# Fitting a minibinder to a bacterial HEPN domain-containing protein

The site on this bacterial HEPN domain-containing protein posed a problem of mixed chemistry. Leucines from its helices and aromatic rings from its strands lay among polar and charged groups, and a binder had to cover the greasy parts without stranding the rest away from water. A script chose mutations for a 93-residue minibinder, making each design from the best so far, its parent. All structures and binding effects came from computation, with none measured experimentally.

Target sequence: MQRLLRPRPFALCVIEGGTFHVTSQWVITIAELRAIANARLDDASVLFQNDRLDGAVYLCGYAIELSLKARICTTLGWLGFPVTRSEFENLASFKTHKLDVLLLLSGLEQLIKTKHLEQWSAVSTWDPEARYKSVGHTTSEQAELMLFSTILLSGVI

Starting binder sequence: DLKAALKKLYEAAEKRKPDLGRELIARMVTVADELNEEDPPEDSDEGKFLAAVQRLMWNAIAAADDDDDDDDLKFDPEDIAEVMKALEAVVEQ

In silico complex, binder last:
Amino acid sequence: MQRLLRPRPFALCVIEGGTFHVTSQWVITIAELRAIANARLDDASVLFQNDRLDGAVYLCGYAIELSLKARICTTLGWLGFPVTRSEFENLASFKTHKLDVLLLLSGLEQLIKTKHLEQWSAVSTWDPEARYKSVGHTTSEQAELMLFSTILLSGVI
Amino acid sequence: DLKAALKKLYEAAEKRKPDLGRELIARMVTVADELNEEDPPEDSDEGKFLAAVQRLMWNAIAAADDDDDDDDLKFDPEDIAEVMKALEAVVEQ
Repeated sequence: MQRLLRPRPFALCVIEGGTFHVTSQWVITIAELRAIANARLDDASVLFQNDRLDGAVYLCGYAIELSLKARICTTLGWLGFPVTRSEFENLASFKTHKLDVLLLLSGLEQLIKTKHLEQWSAVSTWDPEARYKSVGHTTSEQAELMLFSTILLSGVI
Repeated sequence: DLKAALKKLYEAAEKRKPDLGRELIARMVTVADELNEEDPPEDSDEGKFLAAVQRLMWNAIAAADDDDDDDDLKFDPEDIAEVMKALEAVVEQ
């Protein structure tokens, strides 16, 4: 760890004179976001192959969410995505999980909605509140569409 | 042309501030993405605009810890004012 300027490994500060910085906050890096997104997609594929359809669809949503957060960082020139305390401790923050909002901020909204609308429509209603839905709420057709749409979109995002 | 896109963005956003709406936010991000690829100097008008957009988005995302399901992302009016000031400087050069 470099100790010359700051005690923390990554310091970002927002403020002053048109210069963007972040201090004293942790971020999740682009590389970490992409790695986790890929892992969730692999997990979803395994669940789908073993007829665990609700779980497969649930993890696909996170794969898209994390891919979009990584793309937002690239688009805005950030080293990583801002991590709120509630996002790590409580995954119930709706604004950071709303895929439409993340797509808007990614800069890909026009591309995705013109070239990949069917796939986006399949994933865009995903919501972390799905963790409270009854067991067996997902049909095989829904899970297959979600999984393949997620795979396609992950390659575009 | 990026300069033309910045001018059109400024004209549309000036009529709508402080409530820019989804379409103008999407356009702002798109233009910022294109500008970021050019890697403008930090102290240039373009660099200051990019930094202002980054600050606006960072603050909005960091504050997005509420449960309001029917609202868009909320933007700080002071951040919007700084973006507009910086954008004006870019289009007037």

At the outset, the binder's second helix lay against target Thr75, Leu104 and Leu105. Its third helix reached target Leu76, Trp78 and the neighbouring strands, and the acidic loop that followed ran past target Lys95 and Lys98.

## The helices and the acidic loop

The first design combined Asp33Gly with Arg55Lys, and predicted binding improved. Binder Asp33 had rested on target Thr75, which glycine only grazed. Arg55 had brushed target Val14 and Glu16, whereas lysine made no lasting contact, and elsewhere binder Asp71 settled against target Lys98. Removing a partly covered carboxylate may have helped, but neither mutation was tested alone. Both were carried forward.

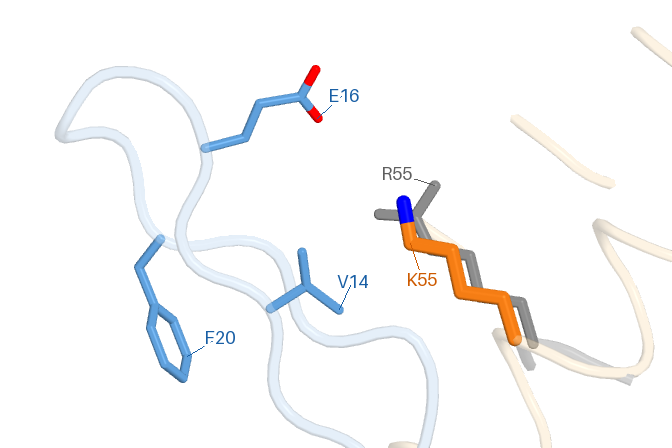
Arg55Lys near target Val14, Glu16 and Phe20, with the old side chain in gray, the new one in orange and the target's residues in blue. Dashes in these pictures mark polar contacts in a single prediction; the text follows the consensus of the predictions, so the two can differ.

With Asp70Gln and Asp71Asn, predicted binding was essentially unchanged. Binder position 70, previously without a steady partner, now touched target Thr96 and Lys98, while position 71 stayed on Lys98. The two negative charges seemed dispensable despite the nearby lysine. The parent was kept.

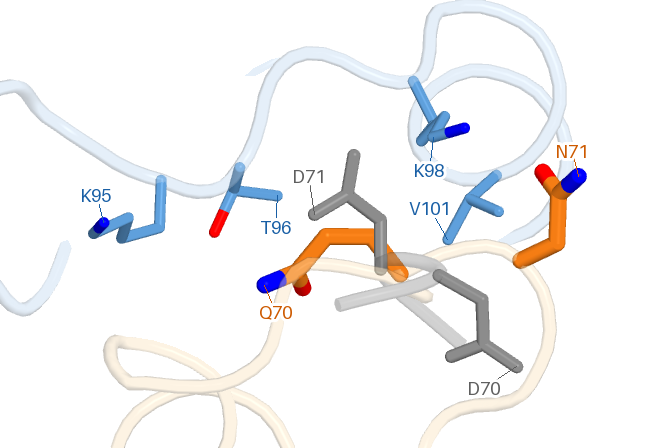
Asp70Gln and Asp71Asn near target Lys95, Thr96 and Lys98, with the old binder laid onto the new pose.

Ile61Val with Asp65Ala gave a design expected to be a stronger binder. Valine covered the same target residues as isoleucine, Trp78, Phe81 and Pro82, and alanine skimmed target Thr84 and Lys95 just as aspartate had. A smaller branched side chain may have seated more easily, though the contacts neither explained the gain nor assigned it to one mutation. This design became the parent.

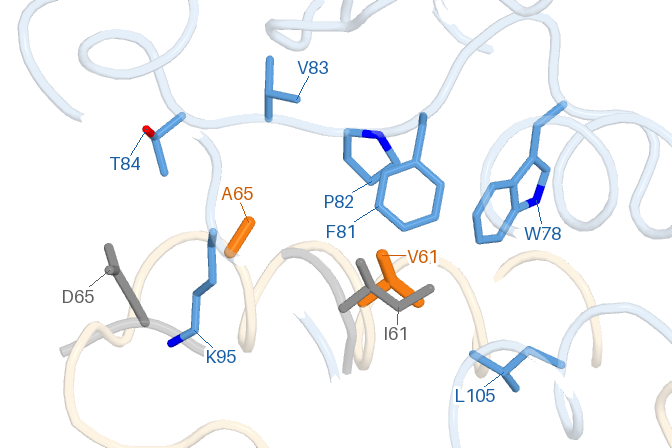
Ile61Val and Asp65Ala beside target Trp78, Phe81, Pro82, Thr84 and Lys95.

## Around the target's leucines

Val29Lys made the design far inferior by the score. Binder Val29 had sat against target Leu105, and with lysine there the complex could not be modelled reliably. A long, charged side chain probably suited this nonpolar spot poorly, since burying it would mean stripping away its water. The mutation was dropped.

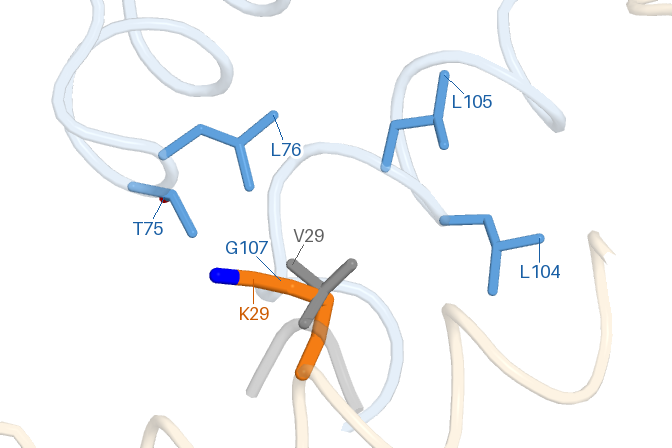
Val29Lys near target Leu76, Leu104 and Leu105.

Ala51Tyr and Gln54Tyr together sharply reduced predicted binding. In the parent, binder Ala51 touched target Thr19, while Gln54 lay on target Phe20 and hydrogen-bonded to the backbone of Leu76. No dependable pose emerged with the tyrosines. The rings may have crowded the interface or displaced that bond, and the pair was discarded.

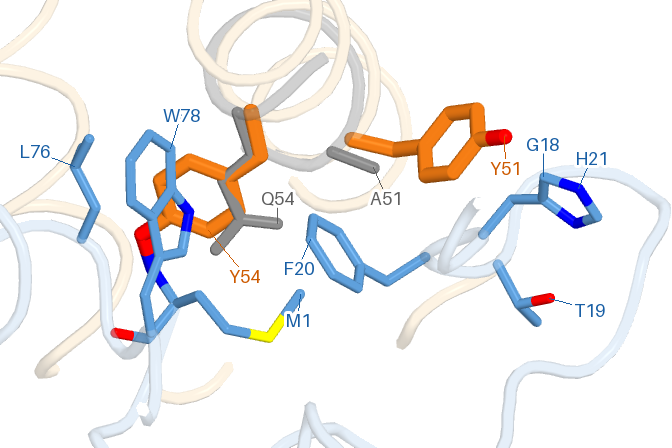
Ala51Tyr and Gln54Tyr near target Thr19, Phe20, Leu76 and Trp78.

The Ile25Thr design was superior by the score. Both side chains rested on target Leu104, so the gain came without a new partner. Threonine retains the branching and a methyl group for packing, and its smaller size and hydroxyl may have suited a partly exposed position. It was carried forward.

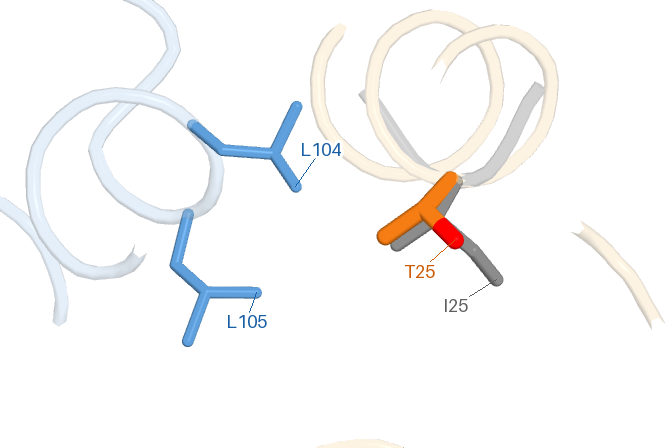
Ile25Thr beside target Leu104 and Leu105.

Leu73Phe was expected to yield a weaker binder. From the binder's loop, phenylalanine met target Val101 and Leu105, as leucine had. The likely difference was shape, with a flat, rigid ring nesting less well among branched side chains. Leucine stayed.

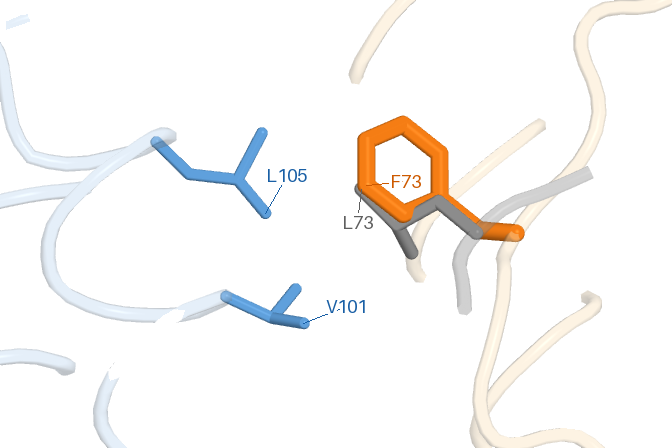
Leu73Phe against target Val101 and Leu105.

## The aromatic patch and its borders

Predicted binding was reduced by Trp58Met with Asp66Gln. Binder Trp58 had spanned target Phe20, Val22, Gln25, Val27, Trp78 and Pro82, of which methionine retained only Trp78 and Pro82. Position 66 exchanged a glancing contact with target Lys95 for packing on Thr84. Losing the broad indole surface was the likelier cause, although it was not isolated. Neither mutation was kept.

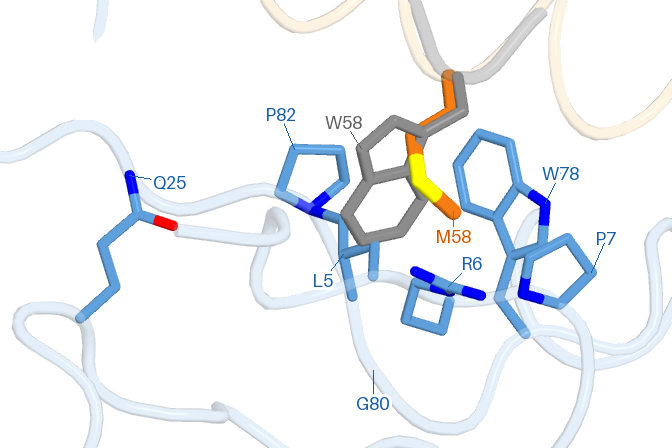
Trp58Met near target Gln25, Trp78 and Pro82.

Ala51Ile with Asp70Trp left predicted binding about the same. Neither binder position had a steady contact in this parent. Isoleucine just reached target Gly18, tryptophan lay against target Phe81, Lys98 and Leu102, and binder Ala26 came to rest on target Leu104. The added packing brought no net benefit, perhaps because ordering a flexible loop has a cost, and the parent stood.

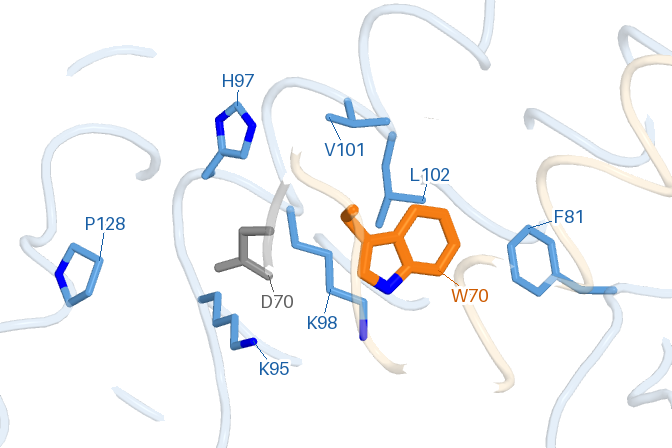
Asp70Trp beside target Phe81, Lys98 and Leu102.

The design carrying Ala51Asp and Trp58Tyr was expected to be a much weaker binder. Tyrosine, like methionine, held only target Trp78 and Pro82, so an aromatic ring alone did not reproduce tryptophan's reach. The aspartate brought a charge to the fringe of target Ile15 and Phe20, possibly adding to the penalty. Binder Gln54 gained packing on target Leu76, but the design was set aside.

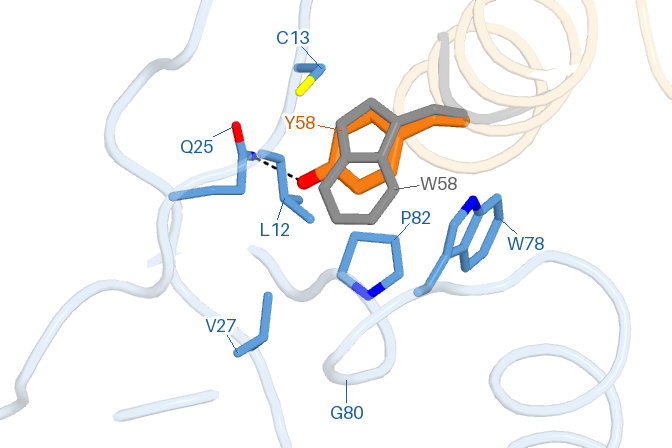
Trp58Tyr near target Gln25, Val27, Trp78 and Pro82.

## The target backbone and the rim

Asn36Ile with Gln54Met was far inferior by the score. Binder Asn36 and Gln54 had hydrogen-bonded to the target backbone at Thr74 and Leu76, respectively, and neither replacement side chain could do so. Instead, isoleucine leaned on target Leu76, methionine grazed Leu76 and Trp78, and binder Ala26 again met target Leu104. Nonpolar contact apparently could not repay the loss of these bonds, though their separate worth remained unknown. Both amides were retained.

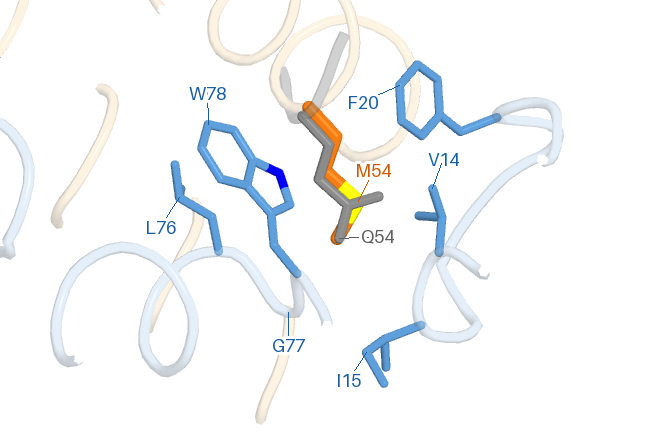
Gln54Met near target Leu76, Gly77 and Trp78.

After Glu42Gln and Asp70Tyr, predicted binding was effectively unchanged. Binder position 42 shifted its light contact from target Gly17 and Thr19 to Gly18 and Thr19, while tyrosine found target Lys95 and His97. Once more, new contacts from position 70 brought no overall gain, and the parent remained.

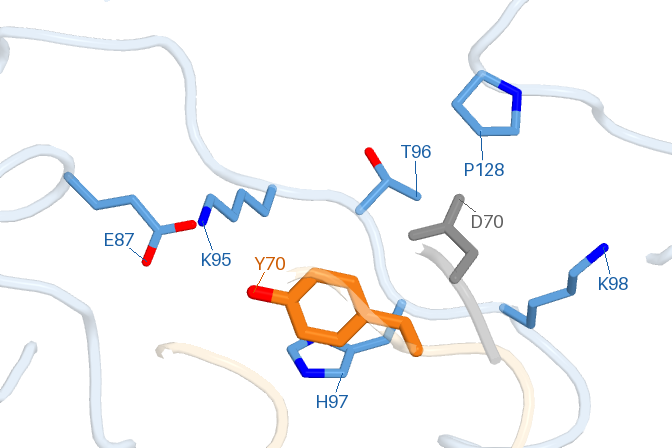
Asp70Tyr beside target Lys95 and His97.

Asp68Glu was level with the parent by the score. Either acid in the binder's loop made only marginal contact with target Lys95, so an extra methylene presumably mattered little. It was not adopted.

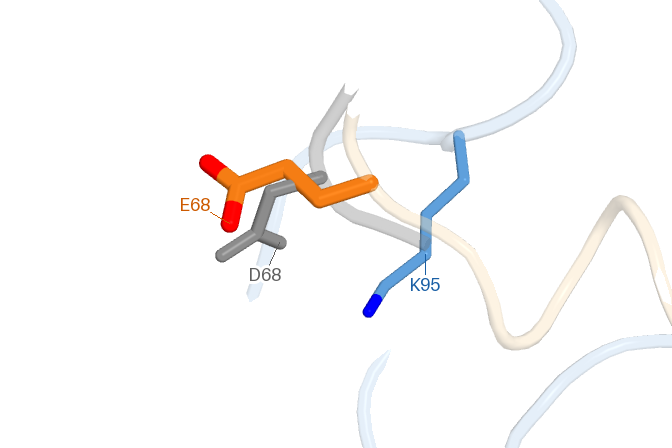
Asp68Glu near target Lys95.

Gln54Val with Ala62Ile reduced predicted binding. Valine gave up the hydrogen bond to the backbone of target Leu76 and touched Ile15 instead. At binder position 62, where alanine had skimmed target Pro82, isoleucine pressed on Pro82 and Gln25. Meanwhile binder Met57 lost target Trp78, and binder Trp58 lost target Val27. Either the missing bond or the added bulk could have unsettled the third helix, and the pair was dropped.

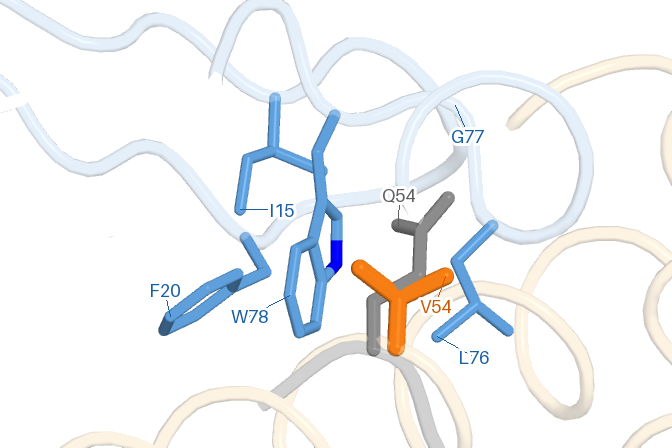
Gln54Val near target Ile15, Leu76 and Trp78.

## The helical faces

Ala26Ile with Trp58Ile was expected to make a far weaker binder. Binder Ala26 had lightly touched target Leu104 and Glu109, while Trp58 had covered the patch from target Phe20 to Pro82. The variant could not be placed with confidence. Loss of the indole fitted the other results at position 58, but crowding at 26 may also have contributed. The parent was retained.

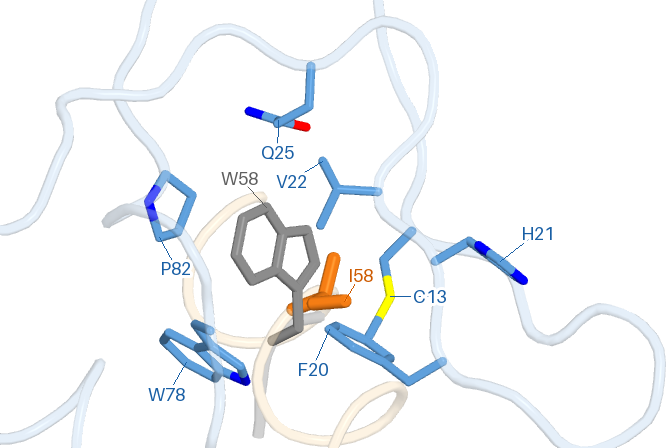
Trp58Ile near target Phe20, Val22, Trp78 and Pro82, with the variant laid onto the earlier design's pose.

Ala26Ile with Val29Tyr greatly reduced predicted binding. Both mutations enlarged small binder residues facing target Leu104 and Leu105, and no reliable pose resulted. Together with Val29Lys, this suggested limited room at position 29, although Ala26Ile, never tested alone, could have been responsible here. Neither was kept.

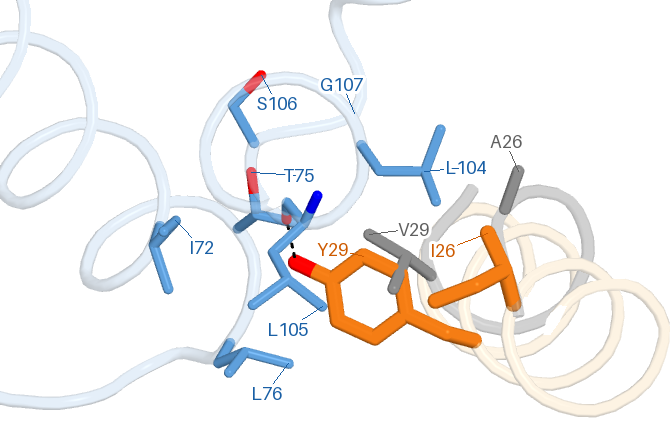
Ala26Ile and Val29Tyr near target Leu76, Leu104 and Leu105.

## What the target wants

The best design carried Ile25Thr, Asp33Gly, Arg55Lys, Ile61Val and Asp65Ala. It was far superior to the start by the score, and its interface was predicted with confidence.

Final binder sequence: DLKAALKKLYEAAEKRKPDLGRELTARMVTVAGELNEEDPPEDSDEGKFLAAVQKLMWNAVAAAADDDDDDDLKFDPEDIAEVMKALEAVVEQ

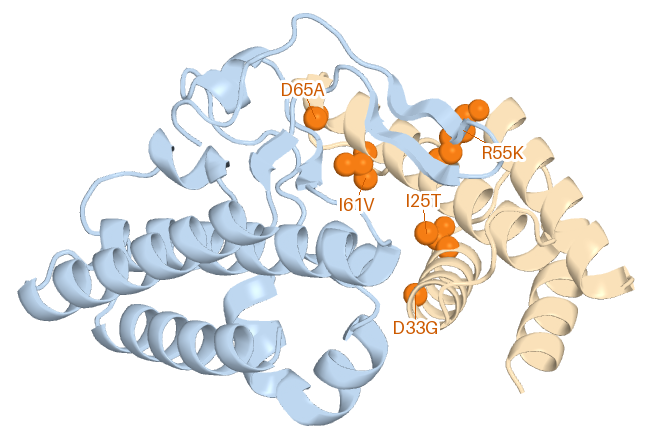
The final complex, with the target in pale blue, the binder in pale orange and the side chains that differ from the start as orange spheres.

The predictions favored a broad aromatic anchor surrounded by modest side chains. Binder Trp58 spanned the target's strands and Trp78, flanked by Met57 on target Leu76 and Trp78, Val61 on Trp78, Phe81 and Pro82, and Lys55, which in the final model lay on Phe20. Target Leu104 and Leu105 were best served by compact, branched residues: binder Thr25, Val29 and Leu73. Binder Arg22 also rested on target Leu104 and formed a salt bridge with Glu109, though close to the like charge of Lys113.

The predictions also favored keeping the amides of binder Asn36 and Gln54 for the target backbone. Every design that replaced Gln54 or Trp58 fared worse, albeit always with a second mutation. They argued against long or bulky residues at binder position 29 and phenylalanine at 73, and offered little reward for extra contacts from the acidic loop.